Target, an AMP-dependent synthetase/ligase domain-containing protein: MAALGSAATQGRLHRGDVYMPITPMFHVHAWGLPYVATLLGIKQVYPGRYLPANLLALIAREKVTFSHCVPTILHMLLEHPAAADTDLAHWKVIIGGAALPRALAQRALARGIDISMPRP

Starting minibinder: GIPIPEDFVERTGPYQFRITPPALEALLDKNGILPVDIDPDASLAAKRRAARILMQVVPAVEERNRREEAAEAQ

Structure prediction before any mutation:
């Protein structure tokens, strides 16, 4: 459990982070993320529906710093008008589920998002 | 301080727990969001207990959210 959680975060989830998953929850559970994050003493936010306005509001309100996210949702977040008024520069994102298009990666980097892909 | 009280779960074995539907609804906010605040300075034993409970809660939240999405699609 703990070893899978460490691999899923690429060693980038630390004490002081705030974790919010934006990926199918069965992956988060299989990785043991709730267990690892709780042992680290990390604040966690399990969102309801993955609606862009709600997710952006949560990132700002809860000061979210770390997420697993899928490319489709990341695209919708960055295209949403509220993104312009949301501080995303401290948000670490691991993209899963599908390949990350270069244009989307460039837009995320331009917003200061620390974005990465899982290793093959 | 652990934010998920132990009495919100039913013990189903020595290391097994199950959250009841009424307890699940009491943990969620009005939008179905589950914020979890863990005291980073809590004892290891307290954190381990909270972690075990949360590992049971997270799948229950996922199932609830899927049911609500299906109901809204109708």
């Amino acid at each position: 459990m703990a070893a899978l959680g460490s691999a899923a975060t690429q060693g980038r989830l630390h004490r002081g982070d705030v974790y919010m998953p934006i990926t199918p929850m069965f992956h988060v559970h299989a990785w043991g993320l709730p267990y690892v994050a709780t042992l680290l003493g990390i604040k966690q936010v399990y969102p309801g529906r993955y609606l862009p306005a709600n997710l952006l509001a949560l990132i700002a309100r809860e000061k979210v710093t770390f997420s697993h996210c899928v490319p489709t949702i990341l695209h919708m977040l960055l295209e949403h008008p509220a993104a312009a008024d949301t501080d995303l520069a401290h948000w670490k994102v691991i993209i899963g589920g599908a390949a990350l298009p270069r244009a989307l990666a460039q837009r995320a980097l331009a917003r200061g998002i620390d974005i990465s892909m899982p290793r093959p | 301080g652990i934010p998920i009280p132990e009495d919100f779960v039913e013990r189903t074995g020595p290391y097994q727990f199950r959250i009841t539907p009424p307890a699940l609804e009491a943990l969620l906010d009005k939008n179905g969001i589950l914020p979890v605040d863990i005291d980073p300075d809590a004892s290891l034993a307290a954190k381990r207990r909270a972690a075990r409970i949360l590992m049971q809660v997270v799948p229950a939240v996922e199932e609830r959210n899927r049911r609500e999405e299906a109901a809204e699609a109708q």

All structures and binding outcomes here are computed predictions, not measurements.

## Mutant 1: E6G, L54I

Carrying E6G and L54I, the binder forms a weaker predicted interaction than the starting design, which remains the reference (the best design so far). Loop residue E6 has no steady target contact, while L54, in the binder's helix, rests on target P34. The mutant cannot be placed confidently on the target. Beta-branched isoleucine may fit this helical site poorly, but glycine could also loosen the loop.

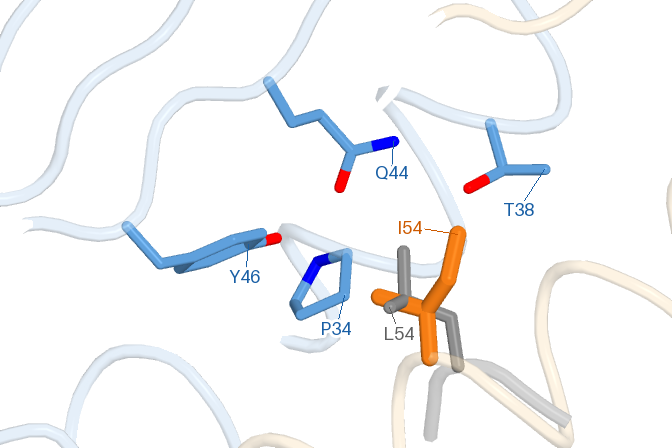
L54I with target P34, T38, Q44 and Y46; in close-ups the old side chain is gray, the new one orange and the target's residues blue. Here and below, any dashes link polar atoms that lie close in one sampled model; the text goes by what most predictions agree on, which may be fewer bonds.

## Mutant 2: I38L, E62D

For predicted binding, I38L with E62D is harmful. In the reference, I38 on the binder's third strand lies against target T38 and G41, and E62 in the helix meets target M25. The mutant has no reliable docked position. Both changes conserve chemistry, which suggests that shape or reach matters at one or both sites.

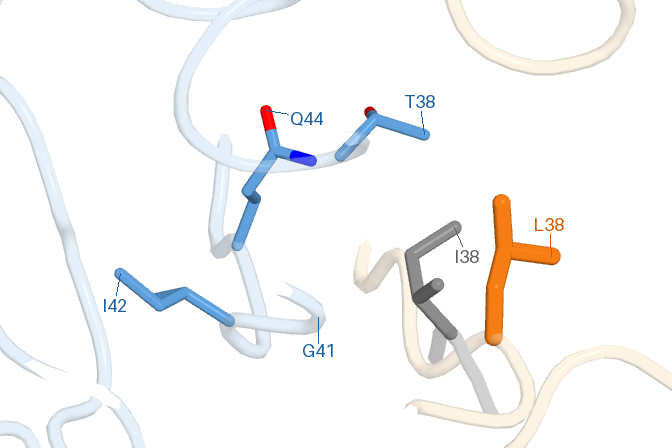
I38L with target T38, G41, I42 and Q44.

## Mutant 3: I38R, E72R

With I38R and E72R, predicted affinity falls. I38R puts a long, charged side chain where isoleucine fits against target T38 and G41. E72R reverses the charge of a helix residue that forms a salt bridge with target R49. Poor packing and repulsion are both plausible causes, but the modelled complex is too uncertain to show either.

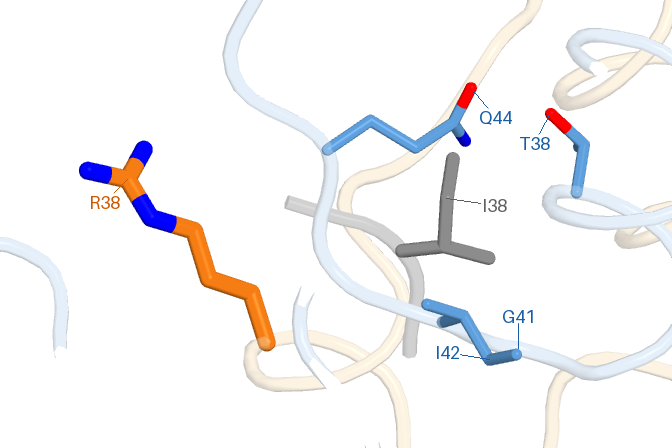
I38R, laid onto the reference pose, with target T38, G41, I42 and Q44.

## Mutant 4: T12F, P35T, R48A

The mutant with T12F, P35T and R48A shows a gain in predicted affinity. On the third strand, P35 only grazes target Q44 and V45, whereas T35 settles against target K43. In the helix, R48 leans on target L39, and A48 just brushes target Y35 and L39. Loop position 12 has no steady contact before or after.

Threonine generally suits a strand better than proline and may help this one lie along the target, though no change is tested alone. All three are carried forward in the new reference.

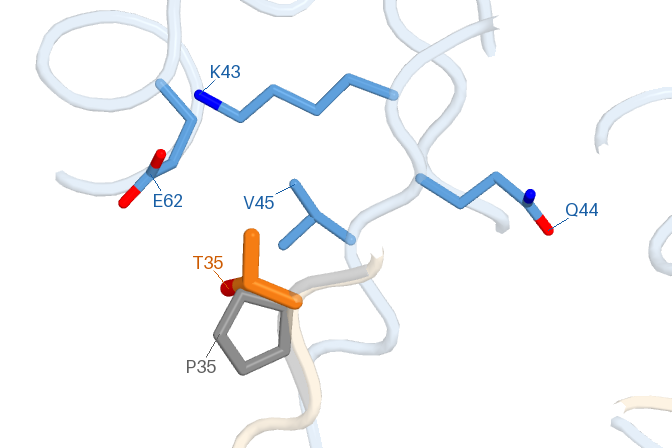
P35T with target K43, Q44, V45 and E62.

## Mutant 5: V58A

Introducing V58A sharply lowers predicted affinity. V58 projects from the binder's helix onto target P34 and Y46, and with alanine there the binder finds no convincing placement. Valine's methyl groups probably fill a hydrophobic space between those rings that alanine leaves open.

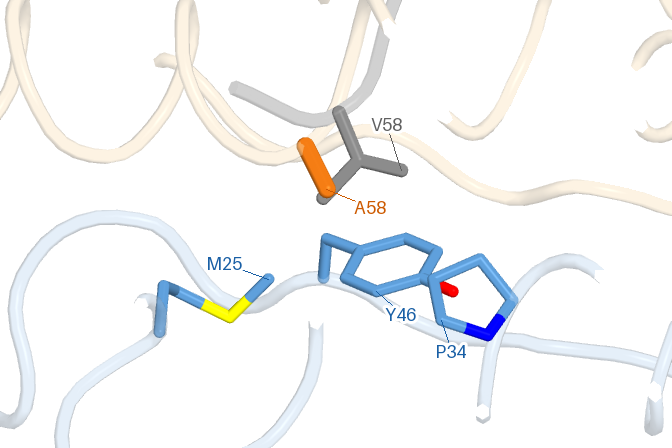
V58A with target M25, P34 and Y46.

## Mutant 6: L44E, K47R

L44E and K47R yield a binder predicted to be about equivalent to the reference, and neither is kept. In the helix, L44 skims target L39, while E44 has no steady partner. R47 retains the lysine's packing on target L39 and adds a hydrogen bond to its backbone. However, it sits near the like charge of target R15, and the salt bridge from binder D41 to R15 disappears. These effects may cancel.

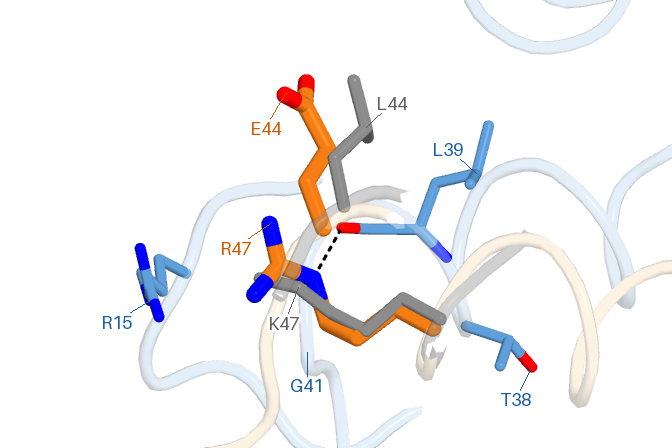
K47R and L44E with target R15, T38, L39 and G41.

## Mutant 7: V36E, A51V

Carrying V36E and A51V, the binder has a far weaker modelled interaction than the reference. Strand residue V36 pairs its backbone with target Q44 and lies against Q44 and Y46, while helix residue A51 nestles against target Y35 and T38. No trustworthy complex emerges for the mutant. Glutamate may bury a charge, or valine may crowd a space sized for alanine.

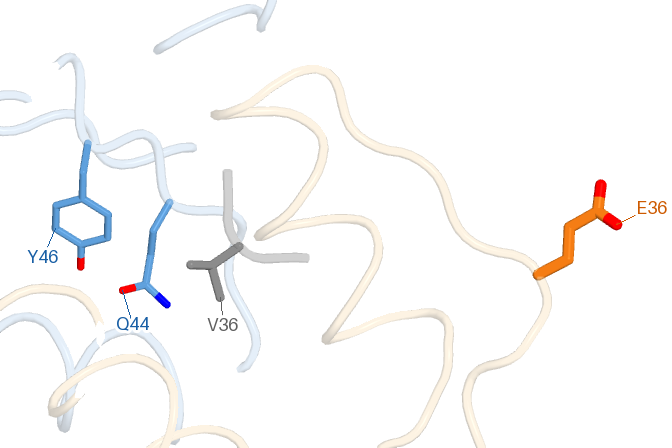
V36E, laid onto the reference pose, with target Q44 and Y46.

## Mutant 8: L54P

For predicted binding, L54P is very harmful. Leucine rests on target P34, and with proline the binder's position becomes uncertain. Proline lacks the amide hydrogen needed in mid-helix, so it probably distorts the segment that presents binder A51, M55 and V58, besides removing the leucine's packing.

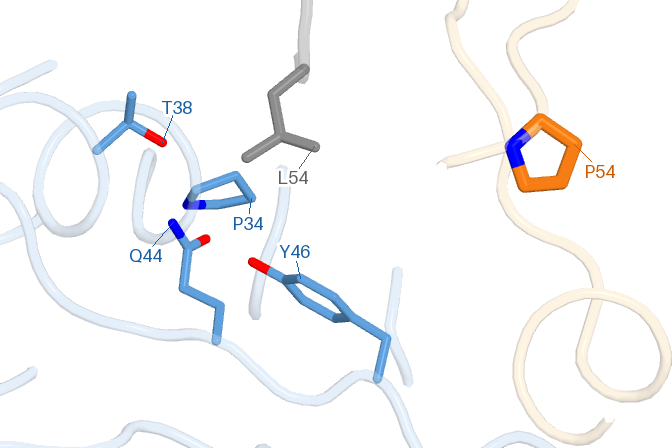
L54P, laid onto the reference pose, with target P34, T38, Q44 and Y46.

## Mutant 9: L34V

With L34V, computed affinity falls steeply. L34, on the third strand, both hydrogen-bonds backbone to backbone with target Y46 and packs against it. The mutant gives no dependable contacts to compare. Valine is comfortable in strands and offers the same backbone groups, so the likely problem is a side chain too short or differently shaped to cover the tyrosine.

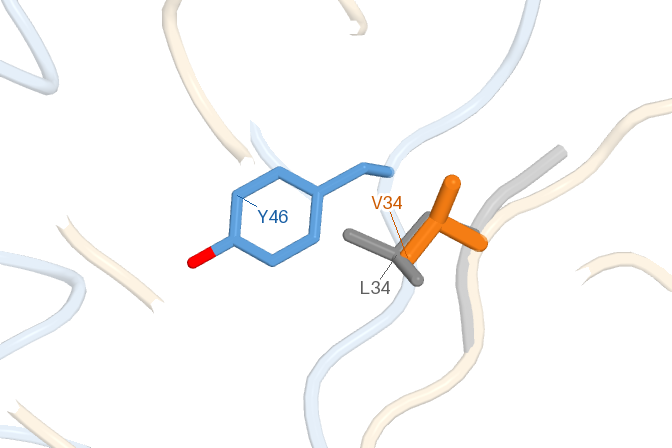
L34V with target Y46.

## Mutant 10: K47V, M55N

The mutant with K47V and M55N shows a large loss of predicted affinity. In the reference helix, K47 lies along target L39, while M55 spreads over target H29, P34 and Y35 and makes a backbone hydrogen bond to H29. The mutant does not dock with confidence. Short, polar asparagine seems a poor substitute on this ring-rich surface, although valine at 47 may also contribute.

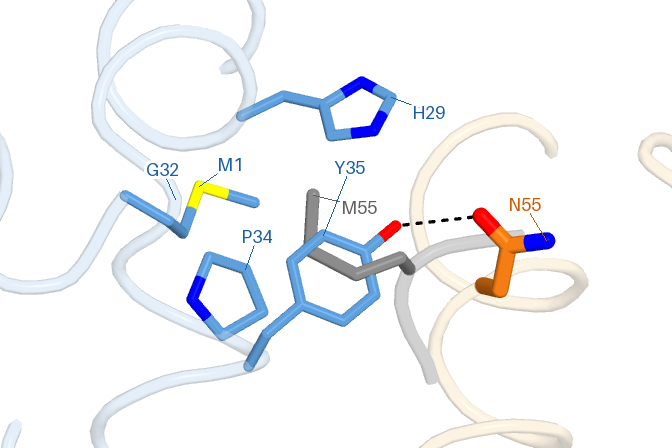
M55N with target M1, H29, G32, P34 and Y35.

## Mutant 11: A48S, M55S, V58A

Introducing A48S, M55S and V58A greatly lowers expected affinity and leaves the binding mode unresolved. A48 makes only glancing contact, but M55 and V58 together cover target H29, P34, Y35 and Y46. Shrinking both presumably strips hydrophobic bulk from the helix face. V58A is already very damaging alone, so the cost of the serines cannot be read from this result.

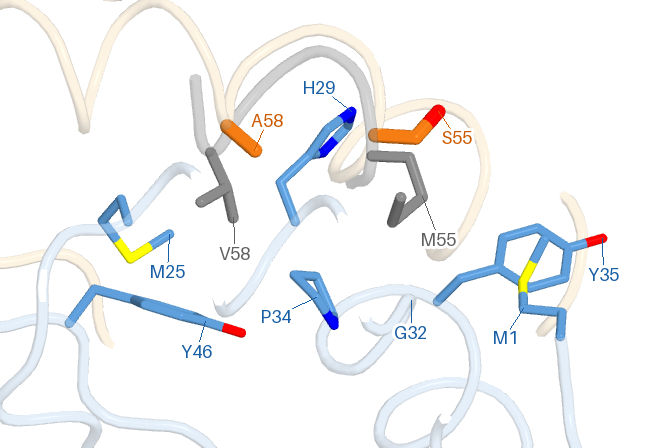
M55S and V58A with target M1, M25, H29, G32, P34, Y35 and Y46.

## Mutant 12: I33T

I33T yields a binder predicted to be tighter. I33, on the third strand, sits against target P47 and L58. T33 preserves that packing and adds a hydrogen bond to the backbone of target G48. Threonine keeps the beta-branched shape while supplying a hydroxyl, which appears to suit a spot where nonpolar side chains border accessible backbone. This mutant becomes the reference.

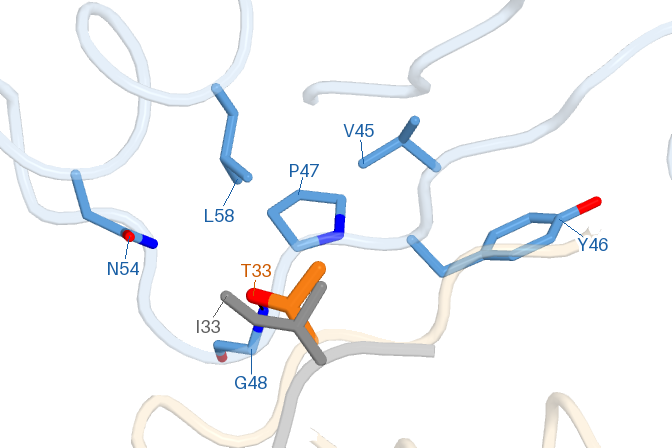
I33T with target V45, Y46, P47, G48, N54 and L58.

## Mutant 13: K47R, E69A

Carrying K47R and E69A, the binder forms a predicted interaction that roughly matches the reference. R47 again adds a hydrogen bond to the backbone of target L39, and like K47 it lies on L39 near the positive target R15. Farther along the helix, alanine gives up the faint contact of E69 with target G48 and R49. The extra bond again comes with no net gain, and both changes are dropped.

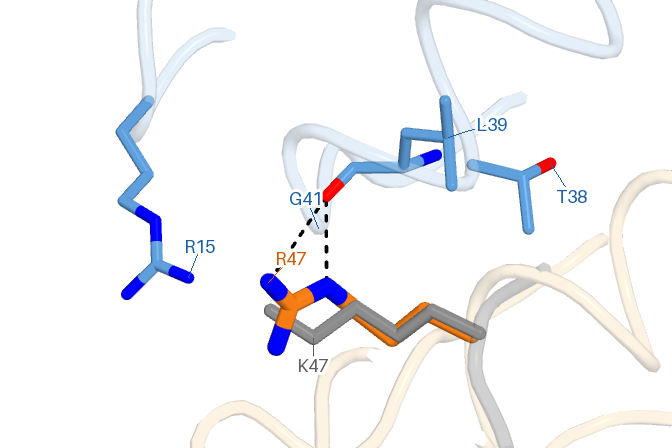
K47R with target R15, T38, L39 and G41.

## Mutant 14: R11Q, A23G

For predicted binding, R11Q with A23G is beneficial. Both positions are in binder loops and have no steady target contact before or after, so the contacts do not explain the gain. An indirect effect on the binder's fold is possible. Both changes join the reference.

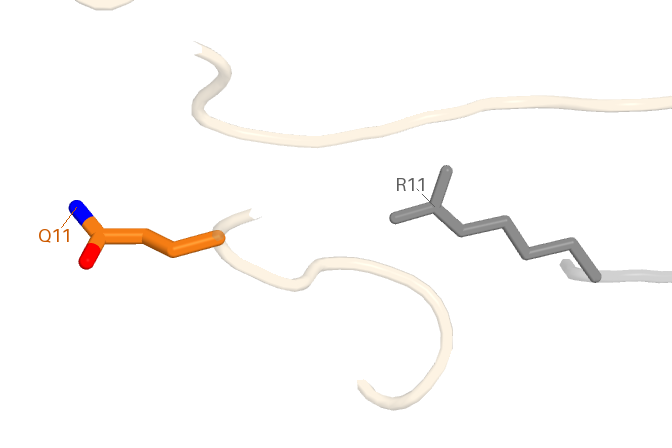
R11Q, with the previous binder laid onto the new pose and no target residue near enough to draw.

## Mutant 15: V36Q, I38H

With V36Q and I38H, modelled affinity drops sharply. The reference strand sets V36 against target Q44 and Y46, and I38 against target T38 and G41. The mutant cannot be positioned reliably. As with earlier substitutions here, a preference for beta-branched hydrophobic residues would fit, but neither position is changed alone.

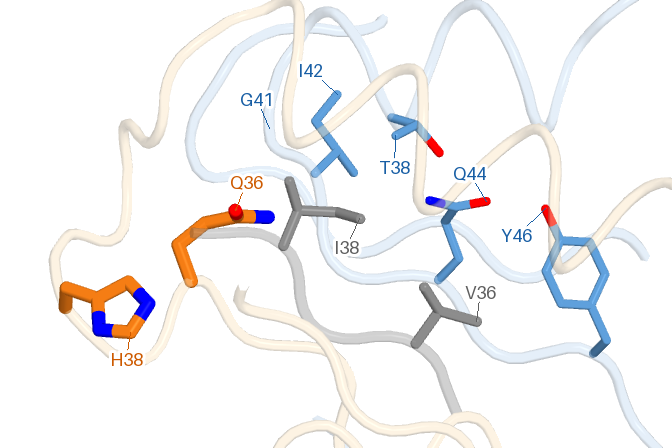
V36Q and I38H, laid onto the reference pose, with target T38, G41, I42, Q44 and Y46.

## Mutant 16: N31D, A48R

The mutant with N31D and A48R is about level with the reference in predicted affinity, and is not kept. Before and after, loop position 31 only skirts target G48 and R49, and helix position 48 lightly touches target Y35 and L39. Restoring arginine at no evident cost suggests that R48A is not the main source of the gain in mutant 4, though N31D could mask an effect.

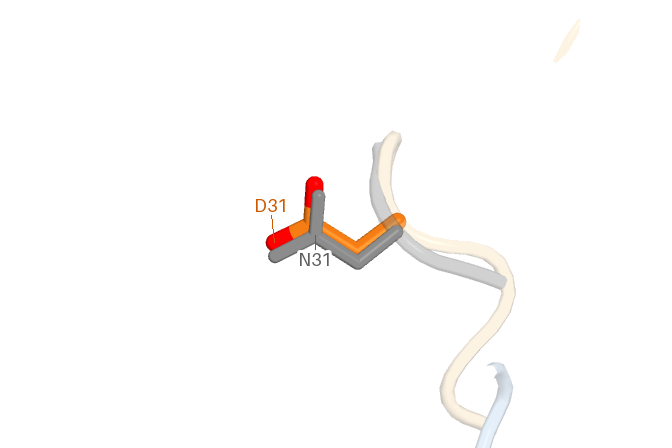
N31D, with no target residue near enough to draw.

## Final design

The best design is mutant 14, which carries R11Q, T12F, A23G, I33T, P35T and R48A. It is predicted to bind far better than the starting design, and its interface is modelled with confidence.

Final sequence: GIPIPEDFVEQFGPYQFRITPPGLEALLDKNGTLTVDIDPDASLAAKARAARILMQVVPAVEERNRREEAAEAQ

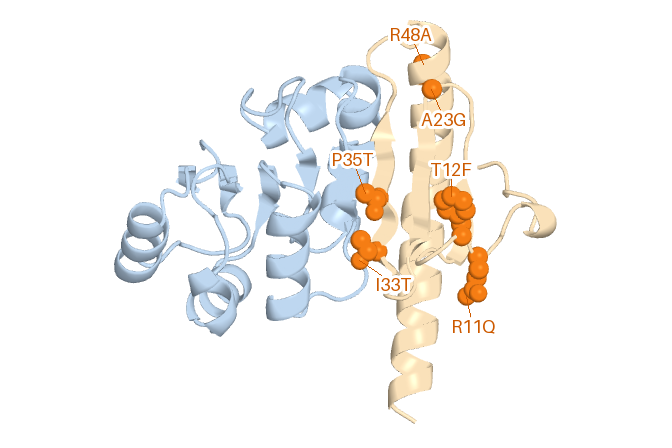
The whole final complex, with the target pale blue, the binder pale orange and side chains that differ from the start as orange spheres.

## What the target wants from a binder

The predictions favor a strand that pairs with the backbone of target Q44 and Y46, through binder V36 and L34. Position 34 appears to need leucine's reach, and positions 36 and 38 do best with beta-branched hydrophobic side chains, on the evidence of combined changes. At 33, threonine is favored, packing on target L58 while bonding to the backbone of target G48. Threonine at 35 is part of a favorable set, though its own contribution is unknown.

Beside the strand, the predictions favor an unbroken helix with a nonpolar face: small A51 against target Y35 and T38, long M55 across target H29, P34 and Y35, and V58 against target P34 and Y46, with leucine retained at 54. Around this core, binder K47, P59 and E62 meet target L39, H29 and M25, respectively. Acidic binder residues D29 and E72 form salt bridges with target R61 and R49.

Binder positions 31, 44, 48 and 69 appear tolerant of the changes tried, as does 47 of arginine. The predictions argue against shortening the side chains at 34 or 58 and against proline in mid-helix. Less directly, they disfavor polar or charged residues at 36, 38 and 55, extra bulk at 51 and a positive charge facing target R49.